A nanobody against NADH dehydrogenase 1 alpha subcomplex subunit 2

We begin with a 125-residue nanobody that lays its CDR3 loop along a strand of its target, NADH dehydrogenase [ubiquinone] 1 alpha subcomplex subunit 2 from Echinostomatoidea. Every structure and binding outcome here is predicted; none is measured.

The target: MSTTMASLAKFGPKVKELRILLSPSAVSSKGTREFLTKHYATLKRENPQLKFMIREAQGTSPKVYTRYEYGKEAMISLVDNSAEEVLEKIKDLSRC

The starting nanobody: QVQLVESGGGSVQAGGSLRLSCAASGSTSSIEEMGWFRQAPGKEREGVAALFIKVGTTYYADSVKGRFTVSLDNAKNTVYLQMNSLKPEDTALYYCAAIAFVPIRPGEYELKIYWGQGTQVTVSA

This is the structural model for those sequences.
Amino acid sequence: MSTTMASLAKFGPKVKELRILLSPSAVSSKGTREFLTKHYATLKRENPQLKFMIREAQGTSPKVYTRYEYGKEAMISLVDNSAEEVLEKIKDLSRC
Amino acid sequence: QVQLVESGGGSVQAGGSLRLSCAASGSTSSIEEMGWFRQAPGKEREGVAALFIKVGTTYYADSVKGRFTVSLDNAKNTVYLQMNSLKPEDTALYYCAAIAFVPIRPGEYELKIYWGQGTQVTVSA
């Protein structure tokens, strides 16, 4: 019934924004949709300072942008990743 | 926009009980999760308990599991924290929090967290 609060991915103060883009229907975004459904609240609760943006658009490939201090950005593709693979990529981003 | 107002804080002796309330107003249909954080003097704010609105799943910090219960009254848009077997280390300013999807433009959302002003809980030995 009740679940213990667990750490999923904690981002340091240098990471300012996480932006996830995906298709609402395409198969290539299925894992990204599943990842968001399962983990969005835990990620936000664990990272209240992190601006967390989600954009759904037909025809877009799934990807995550990370914005750092001084306007630096990085992008990682999430095409055809499972929810677990997306989670691992997000964890890797949090370690940077 | 979501506004949160906490109440129910106070002073009790160790072993006692308190019930906190947090009433939500504004764009309450956008709320996905409500919960409680606390901050003791000189410490970082930490999560205490949370409830996912749609499915009713509850989450607790290890330090409060078994003693605290979070619950929701949907009709009043109010989340409660029942705190039993209170210990001096539970002394803190308790904050209500709500996590919501906020539309920025069609198809684009920000996942935001909203905070109450806090209600003090003091547990004396």

Numbering runs sequentially along each chain, without an antibody scheme. In CDR3, G107, Y109 and L111 form backbone hydrogen bonds with target E56, I54 and F52, respectively, and E108 makes a salt bridge to target R19. Nearby, binder I99 rests on a target helix, whose R45 pairs with binder E33. CDR2 and the adjoining framework hold the target's N-terminal tail. Each round modifies the best design so far, the incumbent.

Round 1 makes two replacements in CDR3, Y109→V and E110→M. Against the target, this form is predicted to perform far worse than the incumbent. Y109 had paired with target I54 while E110 lay against target K51 and M53, and now no reliable pose emerges. The strand pairing may be disturbed, though we cannot say by which change.

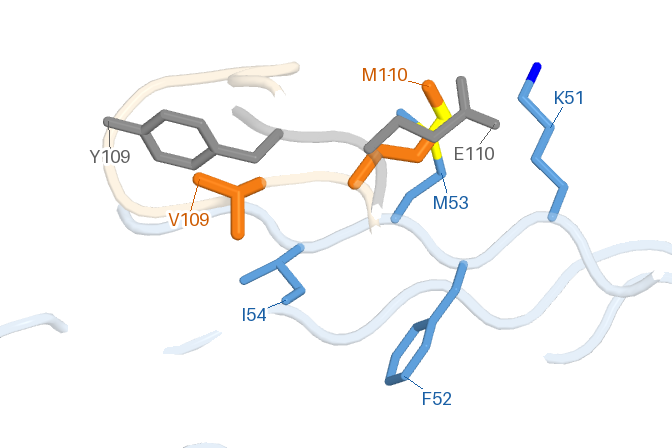
Y109→V and E110→M overlaid on the earlier pose near target K51 to I54, with old side chains gray, new ones orange and target residues blue. Dashes in these pictures mark polar contacts in a single prediction; the text goes by what most predictions agree on, which may be fewer bonds.

Round 2 tries E32→M in CDR1 and I113→D in CDR3. Put simply, the pair is predicted to make the binder stick far more tightly, and it becomes the incumbent. Position 32 trades a hydrogen bond and packing with target Y40 for contact with target T37, while 113 lets go of target K44 and P48. The pose shifts: binder K54 and V55 reach T37, and binder Y60 and D62 lose hydrogen bonds to the tail. The new seating on the helix may explain the gain, but neither replacement can take sole credit.

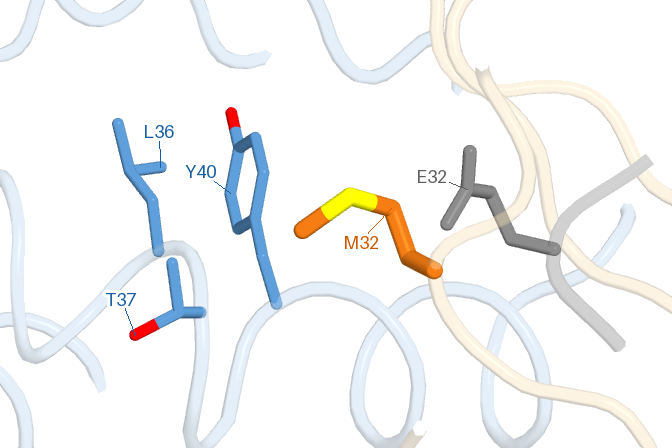
E32→M beside target L36, T37 and Y40.

Round 3 combines E33→V in CDR1 with L111→M in CDR3. The predicted effect on binding is a large reduction. The variant finds no dependable pose. Valine cannot keep the salt bridge to target R45, and flexible methionine may fit less well than leucine among target Y40, K44 and F52.

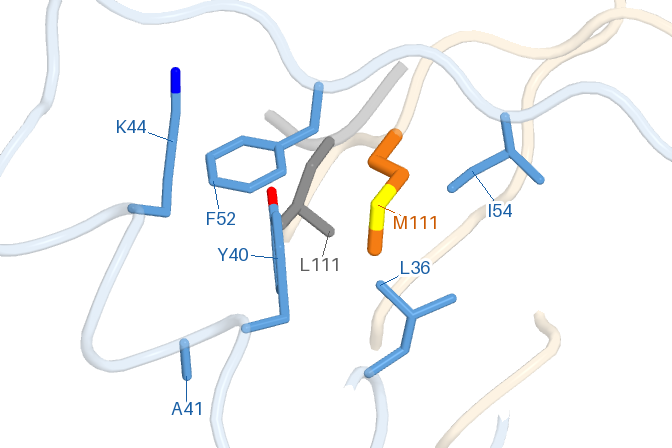
L111→M among target Y40, K44 and F52.

Round 4 brings I99→V and I104→L, both in CDR3. This form is modelled to perform much worse than the incumbent. The shorter valine keeps target A41 and K44 but loses R45, while leucine firms up a marginal contact with target M53. Binder M32 and F101 also leave target T37 and I54. Perhaps the packing gained cannot repay the packing lost.

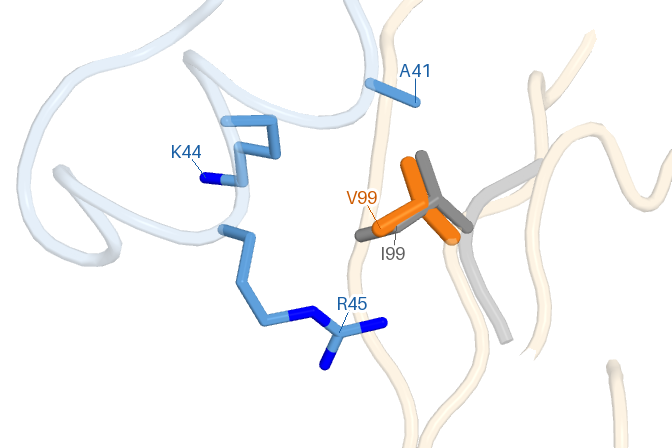
I99→V against target A41, K44 and R45.

Round 5 stays in CDR3 with A98→W and G107→K. The binder is expected to stick far less tightly. Alanine had grazed target R45, and tryptophan finds no lasting partner. Lysine keeps the backbone bond to target E56, but binder M32 and E110 slip off target T37 and K51. Added bulk at either site may strain the loop.

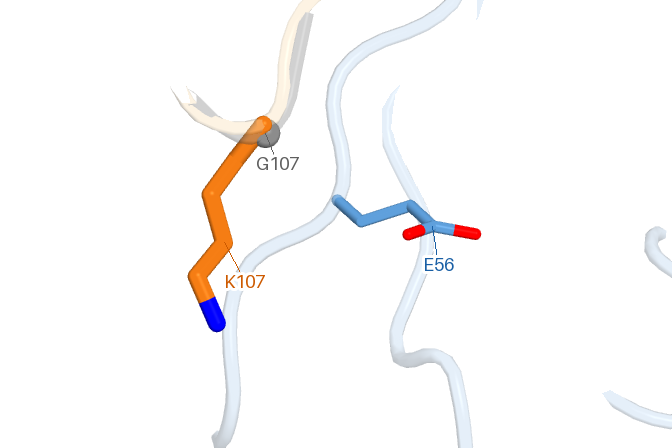
G107→K beside target E56.

Round 6 makes the single replacement Y109→F. Its computed effect on binding is a large reduction. The backbone bond to target I54 survives, and binder M32 loses target T37. Since only a hydroxyl has been removed, that group seems to matter, though the contacts do not show why.

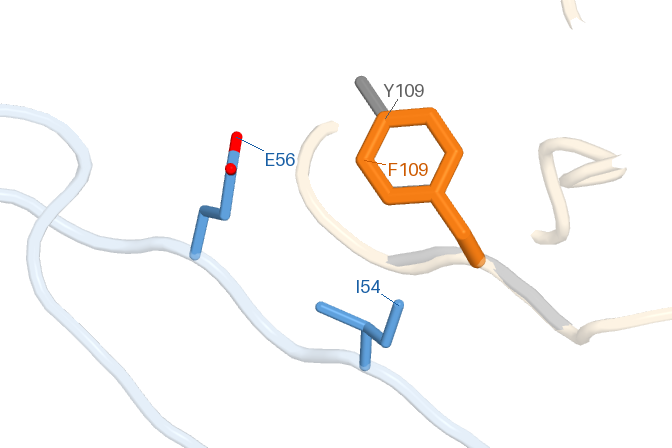
Y109→F near target I54 and E56.

Round 7 pairs Y59→Q in CDR2 with L111→R. Against the target, this form is predicted to do far worse. Y59 had rested on target T4 and M5, but the variant cannot be placed with confidence. Arginine plausibly suits the leucine's site poorly, bringing positive charge beside target K44, although glutamine may contribute too.

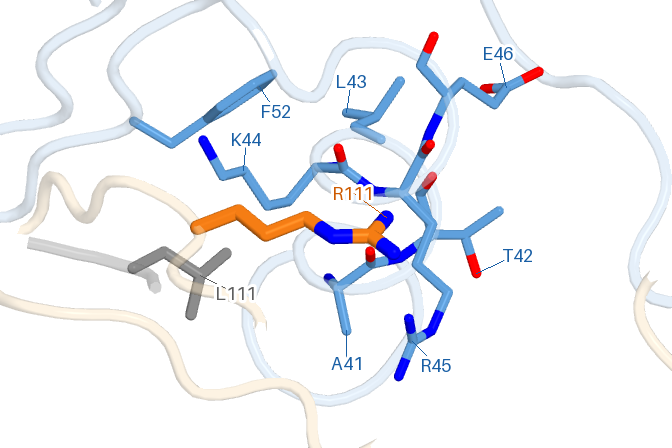
L111→R overlaid on the earlier pose, near target A41, K44, R45 and F52.

Round 8 tests G107→D alone. In the prediction, the binder holds on far more weakly. Where glycine had bonded to the backbone of target E56, there is now no convincing pose. Aspartate may repel that glutamate, or the loop may need glycine's flexibility, which would also fit the lysine variant.

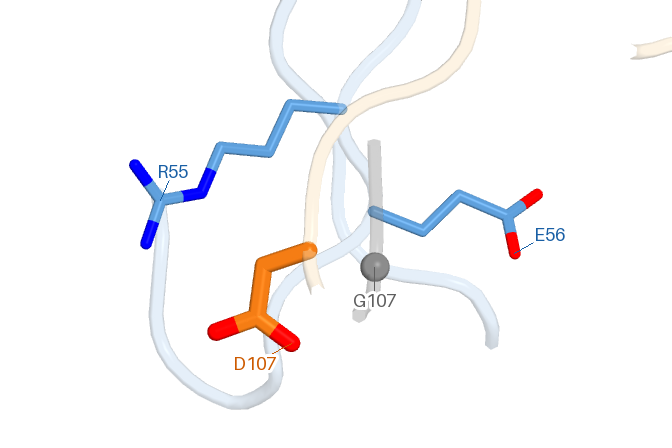
G107→D beside target R55 and E56.

Round 9 tries D113→W. The effect on modelled binding is a steep drop. Aspartate had no stable target contact, yet with tryptophan the whole pose becomes uncertain, so no lost contact explains it. A bulky hydrophobic group here may alter how CDR3 sits.

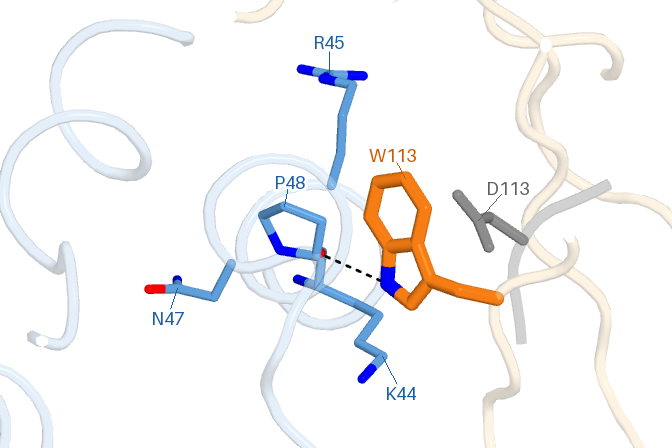
D113→W near target K44, R45, N47 and P48.

Round 10 makes F101→Y in CDR3. This form is predicted to perform on a par with the incumbent, which stays. The ring keeps target I54 and leaves target Y40. Binder M32 again loses target T37, so that loss alone is unlikely to explain the earlier setbacks.

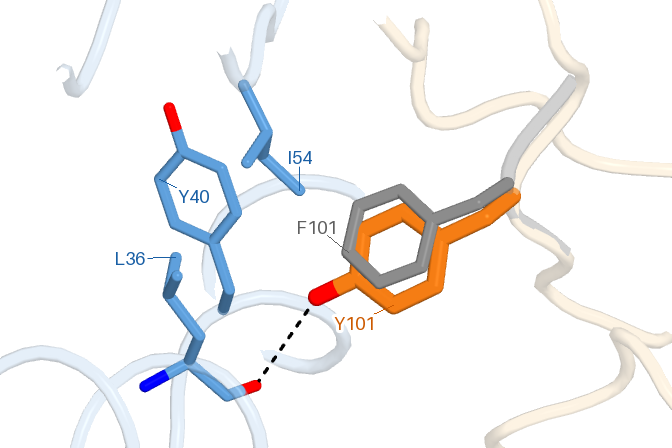
F101→Y beside target L36, Y40 and I54.

Round 11 combines E108→L with L111→R. The binder is expected to grip much less tightly. In the incumbent, E108 forms salt bridges with target R19 and R55 and leans on M53. Leucine cannot pair with those charges, arginine again replaces a hydrophobic anchor, and no trustworthy pose remains. Either change could be responsible.

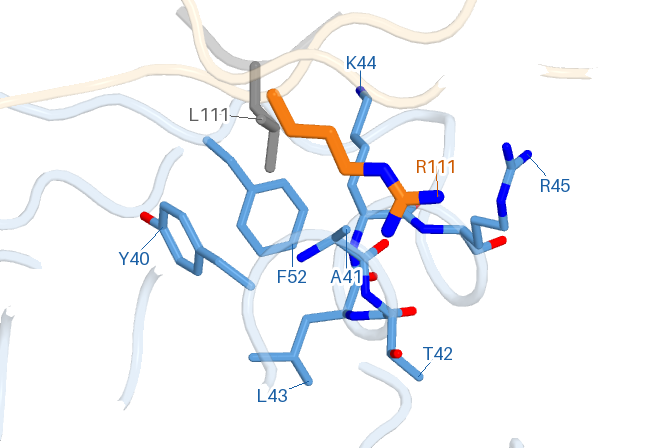
L111→R superimposed on the earlier pose, near target Y40, K44 and F52.

Round 12 brings Y59→F and A98→G. Judged against the incumbent, the predicted effect is neutral, and neither is kept. Phenylalanine retains target M5 but not T4, and glycine brushes target R45 as alanine did. Neither the hydroxyl at 59 nor the methyl at 98 appears essential.

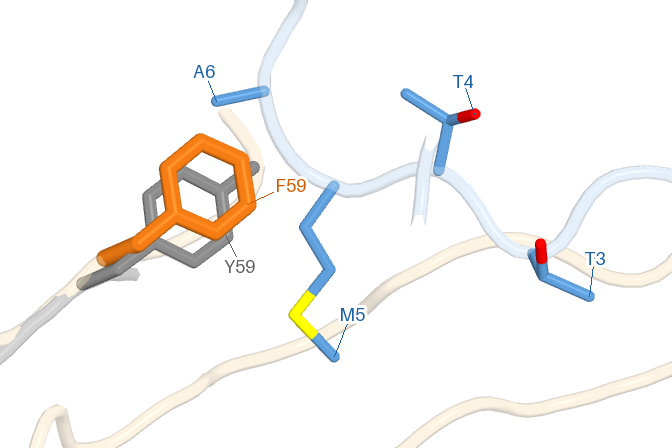
Y59→F along target T3, T4, M5 and A6.

Round 13 tries A98→L with L111→Y. This form is computed to fare far worse than the incumbent. It has no reliable pose. Both side chains grow, one near target R45 and the other among target Y40, K44 and F52, so crowding is a reasonable guess.

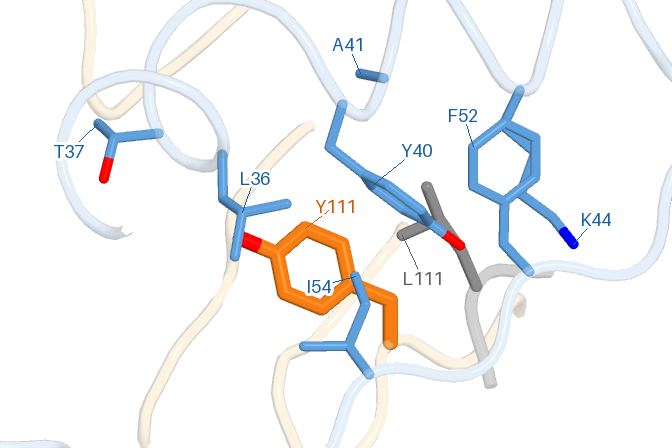
L111→Y among target Y40, K44, F52 and I54.

Round 14 makes Y59→P in CDR2 and R105→A in CDR3. Put simply, the binder is predicted to stick more tightly, and both replacements carry forward. Proline keeps target M5 and gives up T4, while position 105 has no steady partner before or after. Binder E108 moves its packing from target M53 to R55, and binder M32 and E110 release target T37 and K51. These contacts do not readily explain the gain, which may come from loop shape.

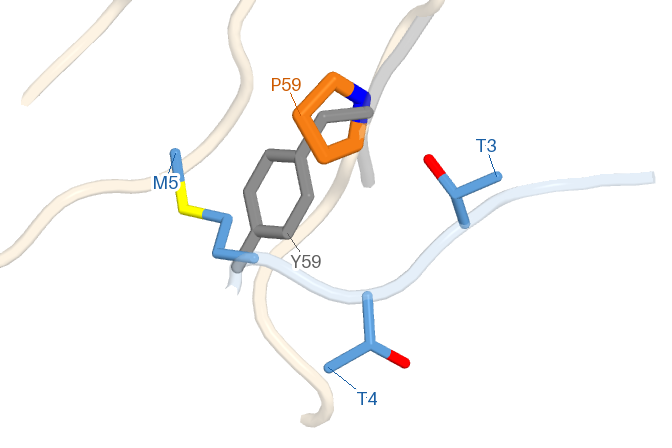
Y59→P along target T3, T4 and M5.

Round 15 pairs T58→L in CDR2 with Y109→W. The expected effect on binding is a large reduction. T58 had only skimmed target T3, whereas Y109 both bonded to and pressed against target I54. No credible pose survives. Round 6 makes position 109 the likelier cause, without proving it.

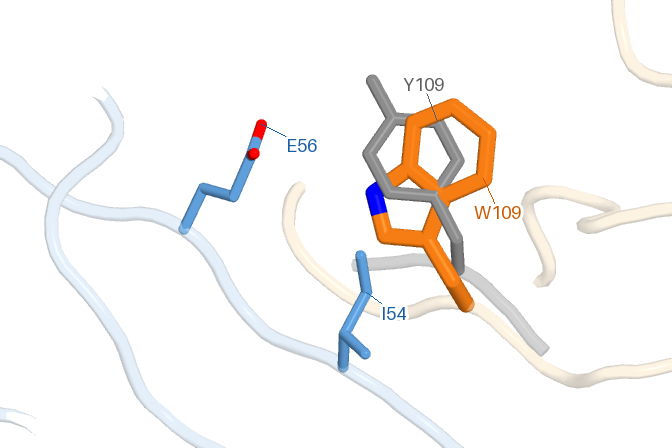
Y109→W overlaid on the earlier pose, near target I54 and E56.

Round 16 tests F52→N in the binder's CDR2. Against the target, this form is predicted to perform better, and it becomes the incumbent. Phenylalanine had rested on target T42; asparagine instead hydrogen-bonds to the backbone of target T37 and K38. Binder E33 gains a hydrogen bond to T42 and packing against target R45, although binder V55 leaves T37 and K38, and binder F101 leaves target Y40. A small amide apparently suits this polar stretch of helix better than a ring.

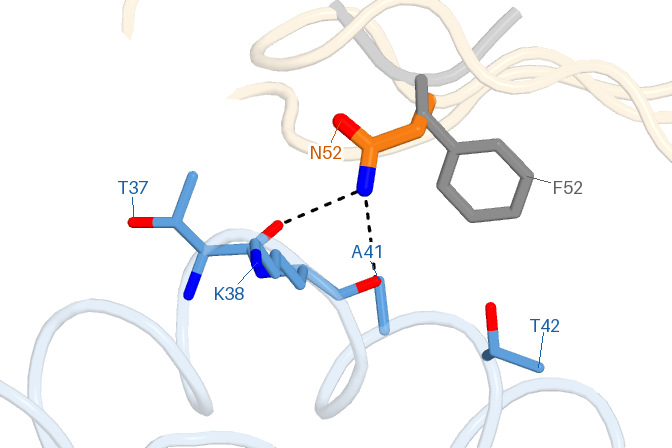
Binder F52→N against target T37, K38, A41 and T42.

Round 17 tries F101→Y in this new setting. The binder is predicted to stick much as before, so phenylalanine stays. F101 now has no lasting target contact, and tyrosine reaches target I54, apparently to little benefit.

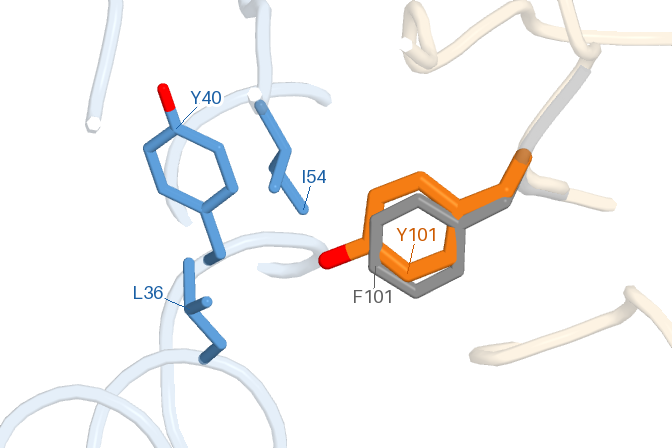
F101→Y near target L36, Y40 and I54.

Round 18 combines I99→A with L111→I. The computed effect on binding is a large reduction. Isoleucine at 111 keeps the leucine's contacts and adds target I54, while alanine retains only target A41, losing K44 and R45. As in round 4, shortening 99 is the natural suspect, but it is not isolated.

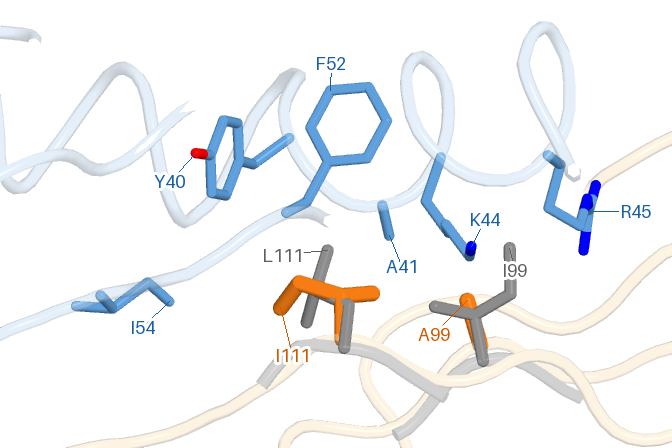
L111→I and I99→A against target Y40, A41, K44, R45, F52 and I54.

Round 19 makes I104→V. This form is predicted to perform about as well as the incumbent, which is retained. Contact with target M53 dwindles to a light touch, suggesting that this packing contributes little.

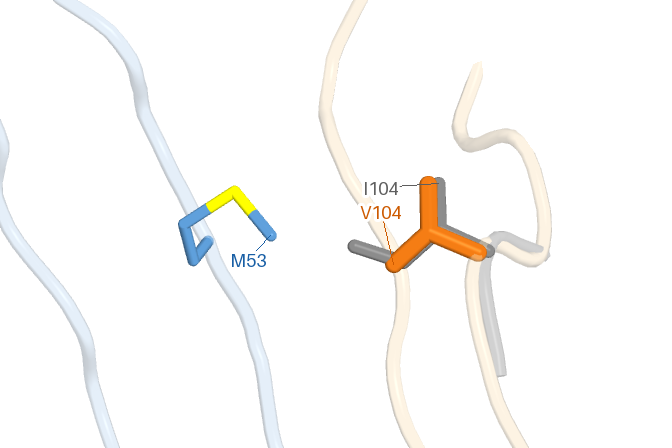
I104→V beside target M53.

The best design overall comes from round 16 and carries E32→M, F52→N, Y59→P, R105→A and I113→D. It has a confidently modelled interface and is predicted to bind far better than the starting nanobody.

Its sequence: QVQLVESGGGSVQAGGSLRLSCAASGSTSSIMEMGWFRQAPGKEREGVAALNIKVGTTPYADSVKGRFTVSLDNAKNTVYLQMNSLKPEDTALYYCAAIAFVPIAPGEYELKDYWGQGTQVTVSA

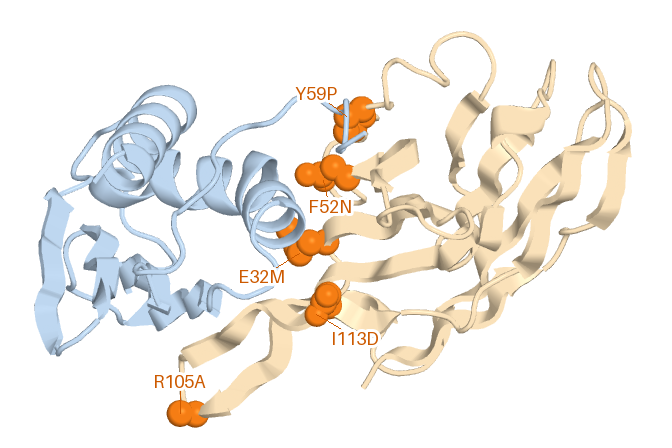
The whole final complex, with the target pale blue, the binder pale orange and side chains that differ from the start as orange spheres.

So what does this target want? Along its strand, the predictions favor backbone pairing through binder G107, Y109 and L111, with glycine's small size at 107, tyrosine specifically at 109, and an acidic E108 facing target R19. Leucine at 111 fits among target Y40, K44 and F52. Every variant that changes it fares far worse, though each carries a second replacement.

Along the target helix, they favor a full-length isoleucine at binder position 99, a glutamate at 33 for target R45 and T42, and an asparagine at 52 to reach the helix backbone. Binder M32 with D113, and P59 with A105, are supported only as pairs, while 101 and 104 tolerate conservative changes. The predictions argue against aspartate at 107, other residues at 109 and tryptophan at 113, and, less directly, against bulk at 98, shortening 99, charge or bulk at 111, and giving up the salt bridges to the target's arginines.